# A minibinder for a Bifidobacterium phosphatase-domain protein

The target is the phosphotyrosine protein phosphatase I domain-containing protein from Bifidobacterium.

Target sequence: MRIMFVCHGNVCRSALSEYLLRDALPNVTVTSSGLLYFEGHPMERHYVRELASHHIDGTPHRSRHITDAMVDGNNAILVFTDAQLSELLQEYPMAARKTYLIDDFANLAHACLSDGDFAQAATIGERFEIMQMNEPFKRPTLPRAKEIEDPYGGTDALYTEVAQAIEANIRTIADALTK

Starting binder: MSEEELERLVEEFARWWAAIYRSGKSLEKAEKLARVLAESDNIKDKIYVKALRRMLREARRELERRRR

The predicted pose of the binder on its target:
């Protein structure tokens, strides 16, 4: 099972999400990339510190620009805003079925867990397949997905709010795919 | 994304949804989903609405053919 997070610069939201989910789900291959050409840059320092508080080392991270191979090689692609969804699908229209807002993915995974839909699933990959099959039946009752804005260049409070929103989504996803 | 790419995606999703709803046995749920997603402004939901409506039209035509 392969999951890729995508934001604009690949130094804040997608980088933080990669490291948090990889730590929570060691049997899942987790990567990240950015829609902007902004390669080789380290994770933003607020989020290096945030990960350190969870005993996770974010310093190896280097930003990457999204490629065709990355899009094709992942089972799910998670973005943070409707604008990012639109930008990604304009360039990679064939990814439409596997690209989600992170909050949509979390809400769907939680609904499937709560409804007992994973009872016969043996693997995380099987749980994801069940999520895709059940999305049409769950979606009318799911909460509206919350966007997660870009914290870059913002206040310390904004970085904290964005990190908390990401951590909540990651917790929900990891719990739904393992419990 | 060009109009041709959009139409190809709509066709592919309509086939995918047809396989799902055939196994799920509920065209009513697909109609409800199309109405819910029609209120959304994002591009993925717009593609889904078009695909669901195409799938629903084809499913109804197939049911009519079976009754003849």
């Amino acid at each position: 099972m392969r999951i890729m997070f995508v934001c604009h610069g690949n130094v804040c939201r997608s980088a933080l999400s990669e490291y948090l989910l990889r730590d929570a789900l060691p049997n899942v291959t987790v990567t990240s990339s950015g829609l902007l050409y902004f390669e080789g840059h380290p994770m933003e320092r607020h989020y290096v510190r945030e990960l350190a508080s969870h005993h996770i080392d974010g310093t190896p991270h280097r930003s990457r620009h999204i490629t065709d191979a990355m899009v094709d090689g992942n089972n799910a692609i998670l973005v943070f805003t409707d604008a990012q969804l639109s930008e990604l699908l304009q360039e990679y229209p064939m990814a439409a079925r596997k690209t989600y807002l992170i909050d949509d993915f979390a809400n769907l995974a939680h609904a499937c867990l709560s409804d007992g839909d994973f009872a016969q699933a043996a693997t995380i990959g099987e749980r994801f397949e069940i999520m895709q099959m059940n999305e049409p039946f769950k979606r009318p009752t799911l909460p509206r997905a919350k966007e997660i804005e870009d914290p870059y260049g913002g206040t310390d409070a904004l970085y904290t709010e964005v990190a908390q929103a990401i951590e909540a989504n990651i917790r929900t996803i990891a719990d739904a795919l393992t419990k | 994304m060009s109009e041709e790419e959009l139409e190809r995606l709509v066709e592919e999703f309509a086939r995918w949804w047809a396989a799902i709803y055939r196994s799920g046995k509920s065209l009513e749920k697909a109609e409800k989903l199309a109405r819910v997603l029609a209120e959304s402004d994002n591009i993925k939901d717009k593609i889904y609405v078009k695909a669901l409506r195409r799938m629903l039209r084809e499913a109804r035509r197939e049911l009519e053919r079976r009754r003849r």

All structures and changes in binding described here are computed, not measured.

## The binder's first helix and the loops

Binder Tyr21, just past the first helix, rests against target Pro136 and Phe137. Does swapping Tyr21 to Met gain or lose affinity relative to the starting design, our first reference?

It loses predicted affinity. A flexible chain probably fits these two target rings less well than a flat aromatic group does.

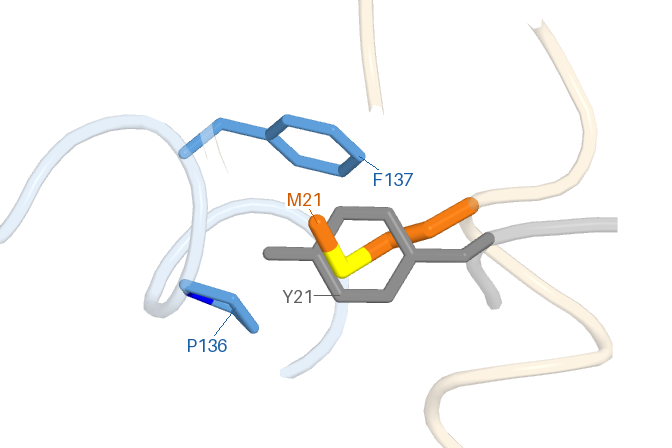
Tyr21 to Met beside target Pro136 and Phe137, with the old side chain gray, the new one orange and target residues blue. Only one of the repeated predictions is pictured each time, with dashes for its possible hydrogen bonds; the text follows the consensus of the predictions, so the two can differ.

Binder Lys32, in the second helix, grazes target Pro140, and loop residue Asn42 lies against target Asp82. Is Lys32 to Glu with Asn42 to Ala a gain, a loss or neutral?

A predicted loss. The variant reverses a charge and removes an amide at once, so neither swap can be singled out.

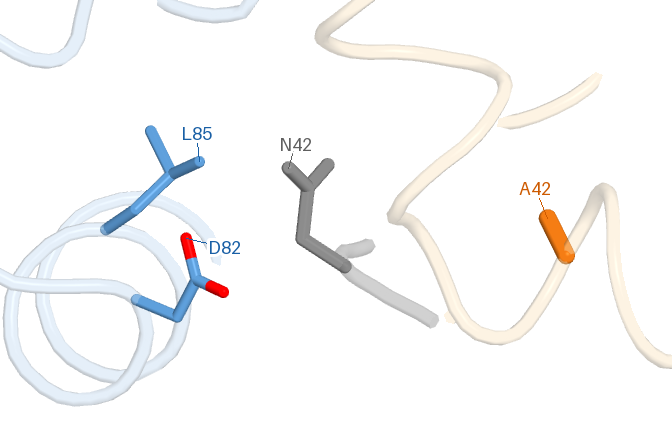
Asn42 to Ala, overlaid on the reference pose near target Asp82 and Leu85.

Binder Met1 and Leu9 touch target Pro93, while binder Arg8 brushes target Met94. Do Met1 to Leu, Arg8 to Lys and Leu9 to Asp leave binding unchanged?

No, modelled binding goes down. Placing a carboxylate against a nonpolar proline may be costly, though the other swaps could contribute.

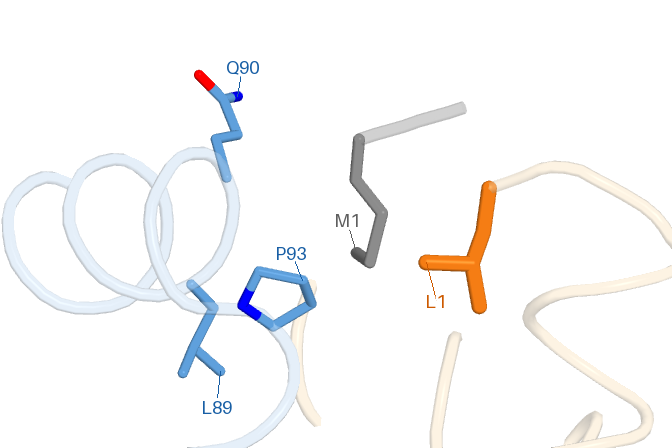
Met1 to Leu, overlaid on the reference pose near target Leu89, Gln90 and Pro93.

Binder Glu12, in the first helix, has no lasting contact with the target. Does Glu12 to Phe make a tighter or a looser binder?

Looser, by prediction, so the starting design remains the reference. The contacts do not explain this result.

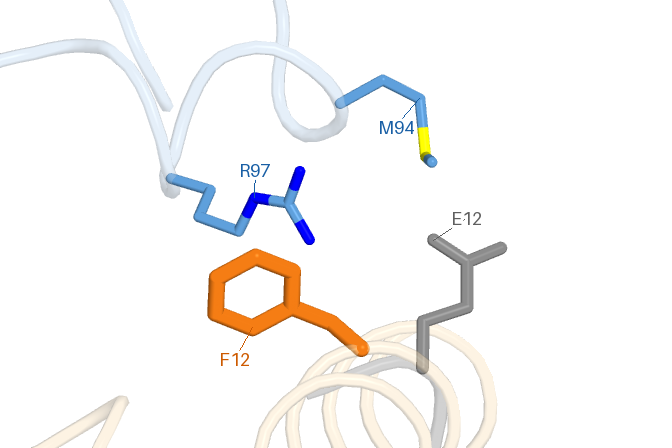
Glu12 to Phe, overlaid on the reference pose near target Met94 and Arg97.

Binder Glu5 only just reaches target Pro93, and binder Tyr21 meets target Pro136 and Phe137. Does Glu5 to Thr with Tyr21 to Phe lose or gain affinity?

It gains a great deal of predicted affinity and becomes the reference. Thr5 hydrogen-bonds to target Gln90, as does the backbone of binder Ser2, while binder Met1 shifts from target Pro93 to Ser86. Phe21 keeps both of tyrosine's partners. Better anchoring of the N-terminus may help, as may a less polar ring on a nonpolar patch, but the effects cannot be separated.

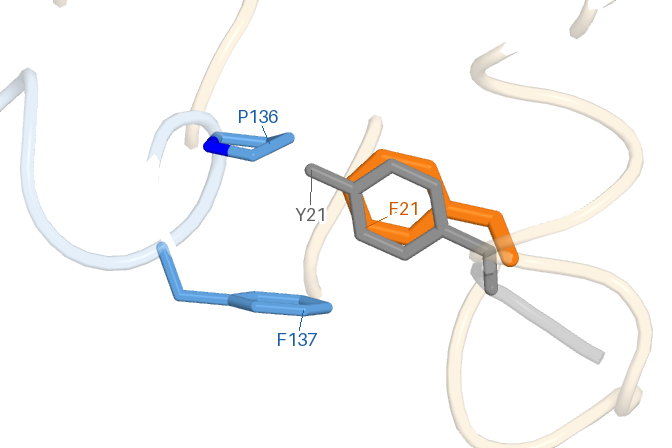
Tyr21 to Phe beside target Pro136 and Phe137.

Binder Leu9 now sits against target Leu89 and Pro93, and binder Asn42 skims target Asp82, Leu101, Asp104 and Arg139. How would you class Leu9 to Lys with Asn42 to Val: gain, loss or neutral?

A large predicted loss. Like the earlier aspartate, lysine brings charge to a nonpolar site, a plausible cause, although Val42 may also matter.

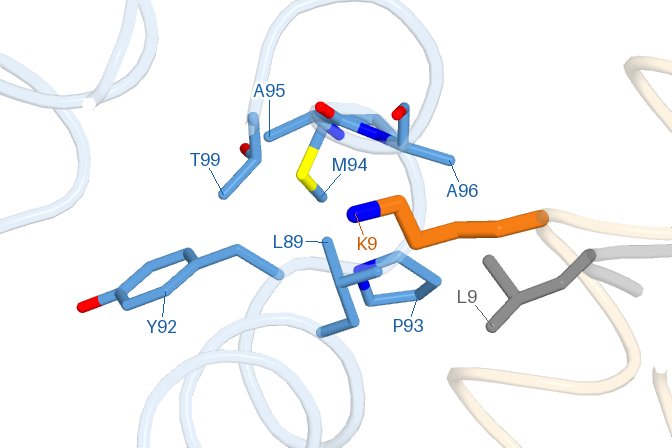
Leu9 to Lys, overlaid on the reference pose near target Leu89, Pro93 and Ala96.

## Around the binder's third helix

Binder Trp17 touches target Pro136. In the third helix, Ile43 meets target Asp82 and Ser86, and Lys44 hydrogen-bonds to the backbone of target Thr99. Is binding the same after Trp17 to Tyr, Ile43 to Pro and Lys44 to Arg?

No, computed binding falls steeply. Proline restricts the backbone and lacks an amide hydrogen to donate, which might matter here, but any of the three swaps could be responsible.

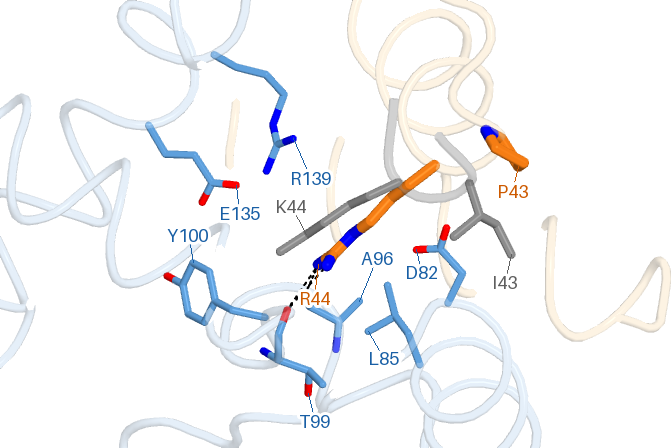
Lys44 to Arg and Ile43 to Pro near target Asp82, Leu85, Thr99 and Glu135.

Binder Leu9 contacts target Leu89 and Pro93, with binder Trp17 and Ile43 placed as just described. Is a variant with Leu9 to Val, Trp17 to Phe and Ile43 to Val tighter or looser?

It is predicted to be tighter and becomes the reference. Val9 and Phe17 keep their predecessors' partners. Val43 lies against target Asp82 and Leu85 and makes a backbone hydrogen bond to Asp82, while binder Trp16 now reaches target Pro136. Together, the smaller nonpolar side chains may let the binder settle closer.

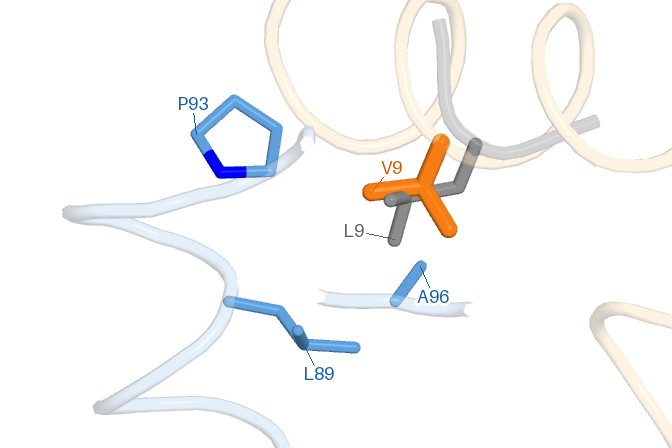
Leu9 to Val beside target Leu89, Pro93 and Ala96.

In this reference, binder Asn42 hydrogen-bonds to target Arg139. Does Asn42 to Ala, on its own, raise or lower affinity?

It raises predicted affinity and is carried forward. Ala42 only grazes target Asp82, Arg139 and Arg144, so new contacts do not explain the gain. Perhaps the hydrogen bond was worth little against competing water. The earlier loss with this swap may have come from Lys32 to Glu or from the different background.

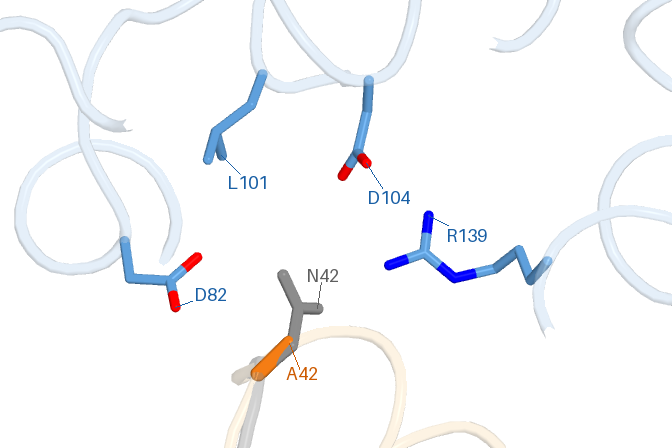
Asn42 to Ala near target Asp82, Leu101, Asp104 and Arg139.

Binder Tyr48, in the third helix, hydrogen-bonds to target Glu135 and nestles against Glu135, Pro136 and Arg139. Does Tyr48 to Phe count as a gain, a loss or neutral?

A large predicted loss. Only the hydroxyl is removed, which suggests that its bond to the target carboxylate is an important anchor.

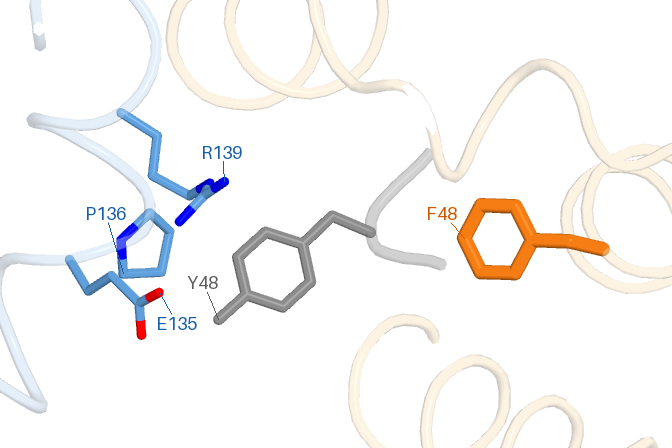
Tyr48 to Phe, overlaid on the reference pose near target Glu135, Pro136 and Arg139.

## The target surface around Pro136 and Phe137

Binder Leu37, in the second helix, leans on target Arg139 and Pro140. Does Leu37 to Phe leave binding unchanged?

Yes, predicted binding is about the same, and the reference keeps leucine. Phe37 meets the same partners, while binder Leu33 trades target Pro136 for Phe137. The site seems to accept extra bulk without rewarding it.

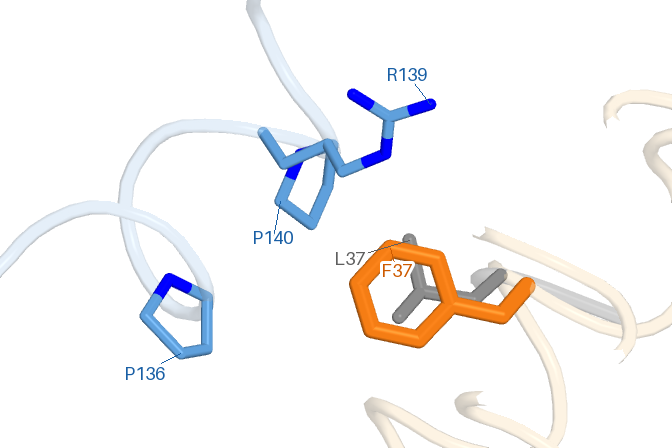
Leu37 to Phe beside target Pro136, Arg139 and Pro140.

Binder Met1 lies along target Ser86 and Leu89, and binder Phe21 against target Phe137. Do Met1 to Gln and Phe21 to Leu tighten or loosen binding?

They loosen it greatly in the prediction. This fits the preference for a ring at position 21 that methionine suggested, though the more polar Gln1 may share the blame.

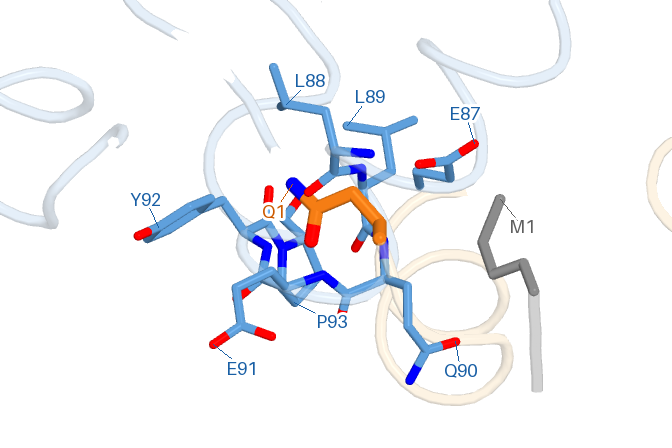
Met1 to Gln, overlaid on the reference pose near target Leu89, Gln90 and Pro93.

Binder Ile20 touches target Met133 and Phe137, binder Phe21 shares that phenylalanine, and binder Leu33 spans target Pro136 and Pro140. Is affinity gained or lost with Ile20 to Tyr, Phe21 to Glu and Leu33 to Val?

Much of the predicted affinity is lost. Putting a charge in place of the ring beside Phe137 is a likely cause, but the other swaps also reshape this nonpolar face.

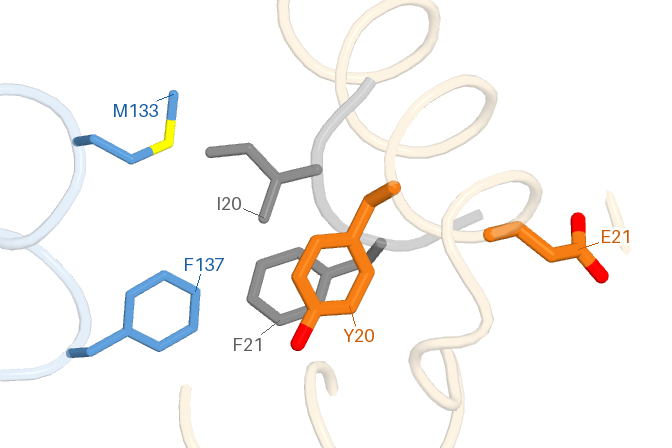
Ile20 to Tyr and Phe21 to Glu, overlaid on the reference pose near target Met133 and Phe137.

Binder Met1 contacts target Ser86 and Leu89, and binder Phe17 covers target Pro136. Binder Lys44 bonds to the target's Thr99 backbone and forms a salt bridge with its Glu135. Do Met1 to Ile, Phe17 to Val and Lys44 to Arg amount to a gain, a loss or neither?

A predicted loss. Ile1 meets target Leu89 and Gln90. Arg44 keeps lysine's bonds and adds hydrogen bonds to target Tyr100 and the backbone of Ala96 and Arg97, but it sits near the target's likewise positive Arg139. Binder Val17 and Trp16 both lose hold of Pro136. Lost packing and charge repulsion may outweigh the added bonds.

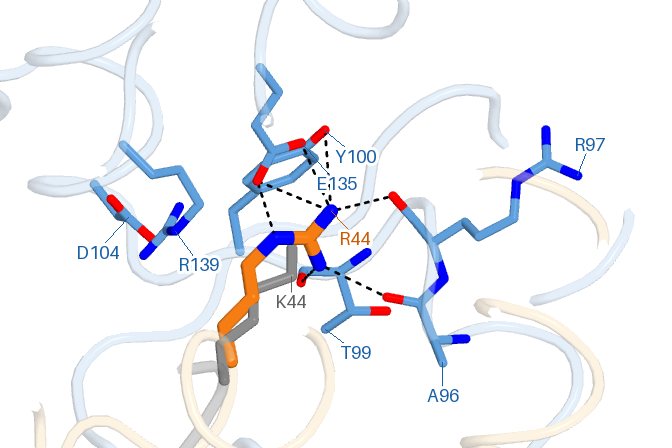
Lys44 to Arg among target Ala96, Arg97, Thr99, Tyr100, Glu135 and Arg139.

## Along the binder's first and third helices

Binder Glu12 now rests against target Arg97, while binder Tyr48 bonds to target Glu135. Does binding hold steady with Glu12 to Ala and Tyr48 to Phe?

No, modelled binding drops sharply. Removing the tyrosine hydroxyl was already very costly alone, so this says little about Ala12.

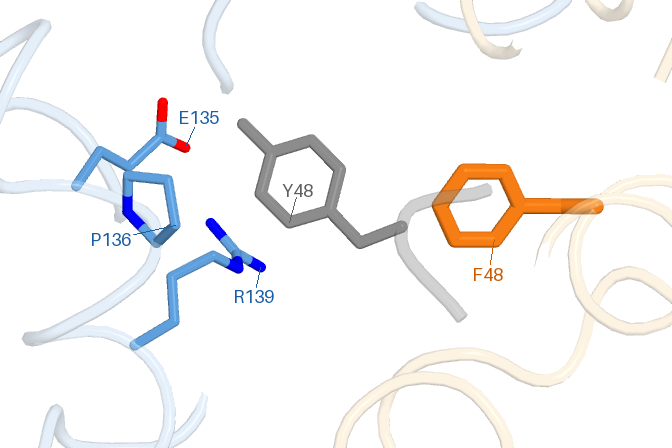
Tyr48 to Phe, overlaid on the reference pose beside target Glu135, Pro136 and Arg139.

The ring of binder Tyr48 lies across target Glu135, Pro136 and Arg139. Is the Tyr48 to Ile variant a tighter or a looser binder?

Far looser, by prediction. Isoleucine offers neither ring nor hydroxyl, supporting the idea that nonpolar bulk is not enough here.

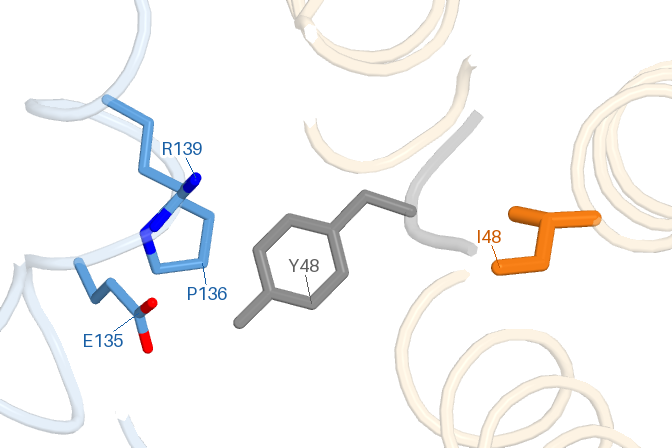
Tyr48 to Ile, overlaid on the reference pose near target Glu135, Pro136 and Arg139.

Binder Phe13 presses against target Ala96 and Arg97, and one turn later Phe17 meets target Pro136. Does Phe13 to Lys with Phe17 to Ile lose or gain affinity?

It loses heavily in predicted affinity. Lys13 may be repelled by Arg97, and Ile17 may cover the proline less well than a ring. Neither swap is tested alone.

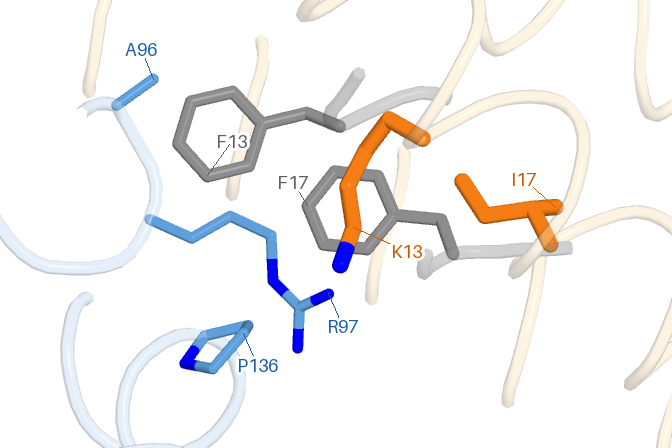
Phe13 to Lys and Phe17 to Ile, overlaid on the reference pose near target Ala96, Arg97 and Pro136.

Binder Leu56, farther along the third helix, makes no consistent contact with the target. Is Leu56 to Val a gain, a loss or neutral?

Roughly neutral in the prediction, and the swap is not kept. Val56 also stays clear of the target, which probably explains why little changes.

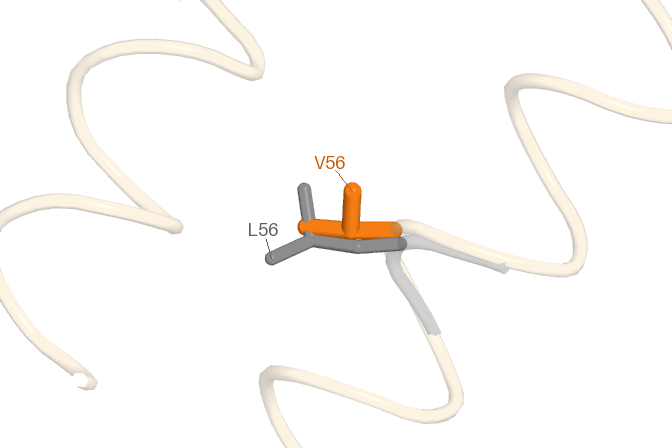
Leu56 to Val, with no target residue close enough to be drawn.

## The whole interface

The best design carries Glu5 to Thr, Leu9 to Val, Trp17 to Phe, Tyr21 to Phe, Asn42 to Ala and Ile43 to Val. It is predicted to bind far better than the start, and its interface is modelled with confidence.

Final binder: MSEETLERVVEEFARWFAAIFRSGKSLEKAEKLARVLAESDAVKDKIYVKALRRMLREARRELERRRR

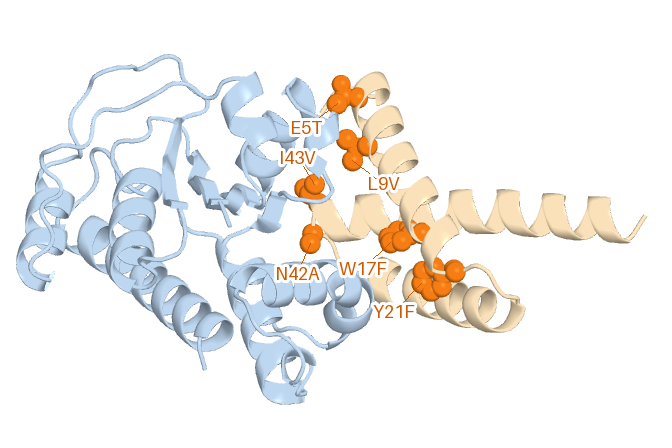
The final complex, with the target pale blue, the binder pale orange and side chains that differ from the start as orange spheres.

The predictions favor nonpolar cover over target Met133, Pro136, Phe137 and Pro140. Phenylalanines at binder positions 17 and 21 appear well suited, alongside Trp16, Ile20, Leu33, Val36 and either leucine or phenylalanine at 37. On the target stretch from Leu89 to Arg97, the favored design places a compact nonpolar Val9, an aromatic Phe13 and a Thr5 that bonds to target Gln90, though the evidence here comes from combined swaps.

The clearest polar preference is for binder Tyr48, with its hydroxyl on target Glu135. Nearby, binder Lys44, Asp45 and Asp41 pair with target Glu135, Arg139 and Arg144, respectively. Alanine is favored over asparagine at binder position 42, next to Val43 and its backbone bond to target Asp82.

The predictions argue against losing the Tyr48 hydroxyl or the ring at 21. More tentatively, they disfavor charge at binder positions 9, 13 and 21, and a non-aromatic side chain at 17.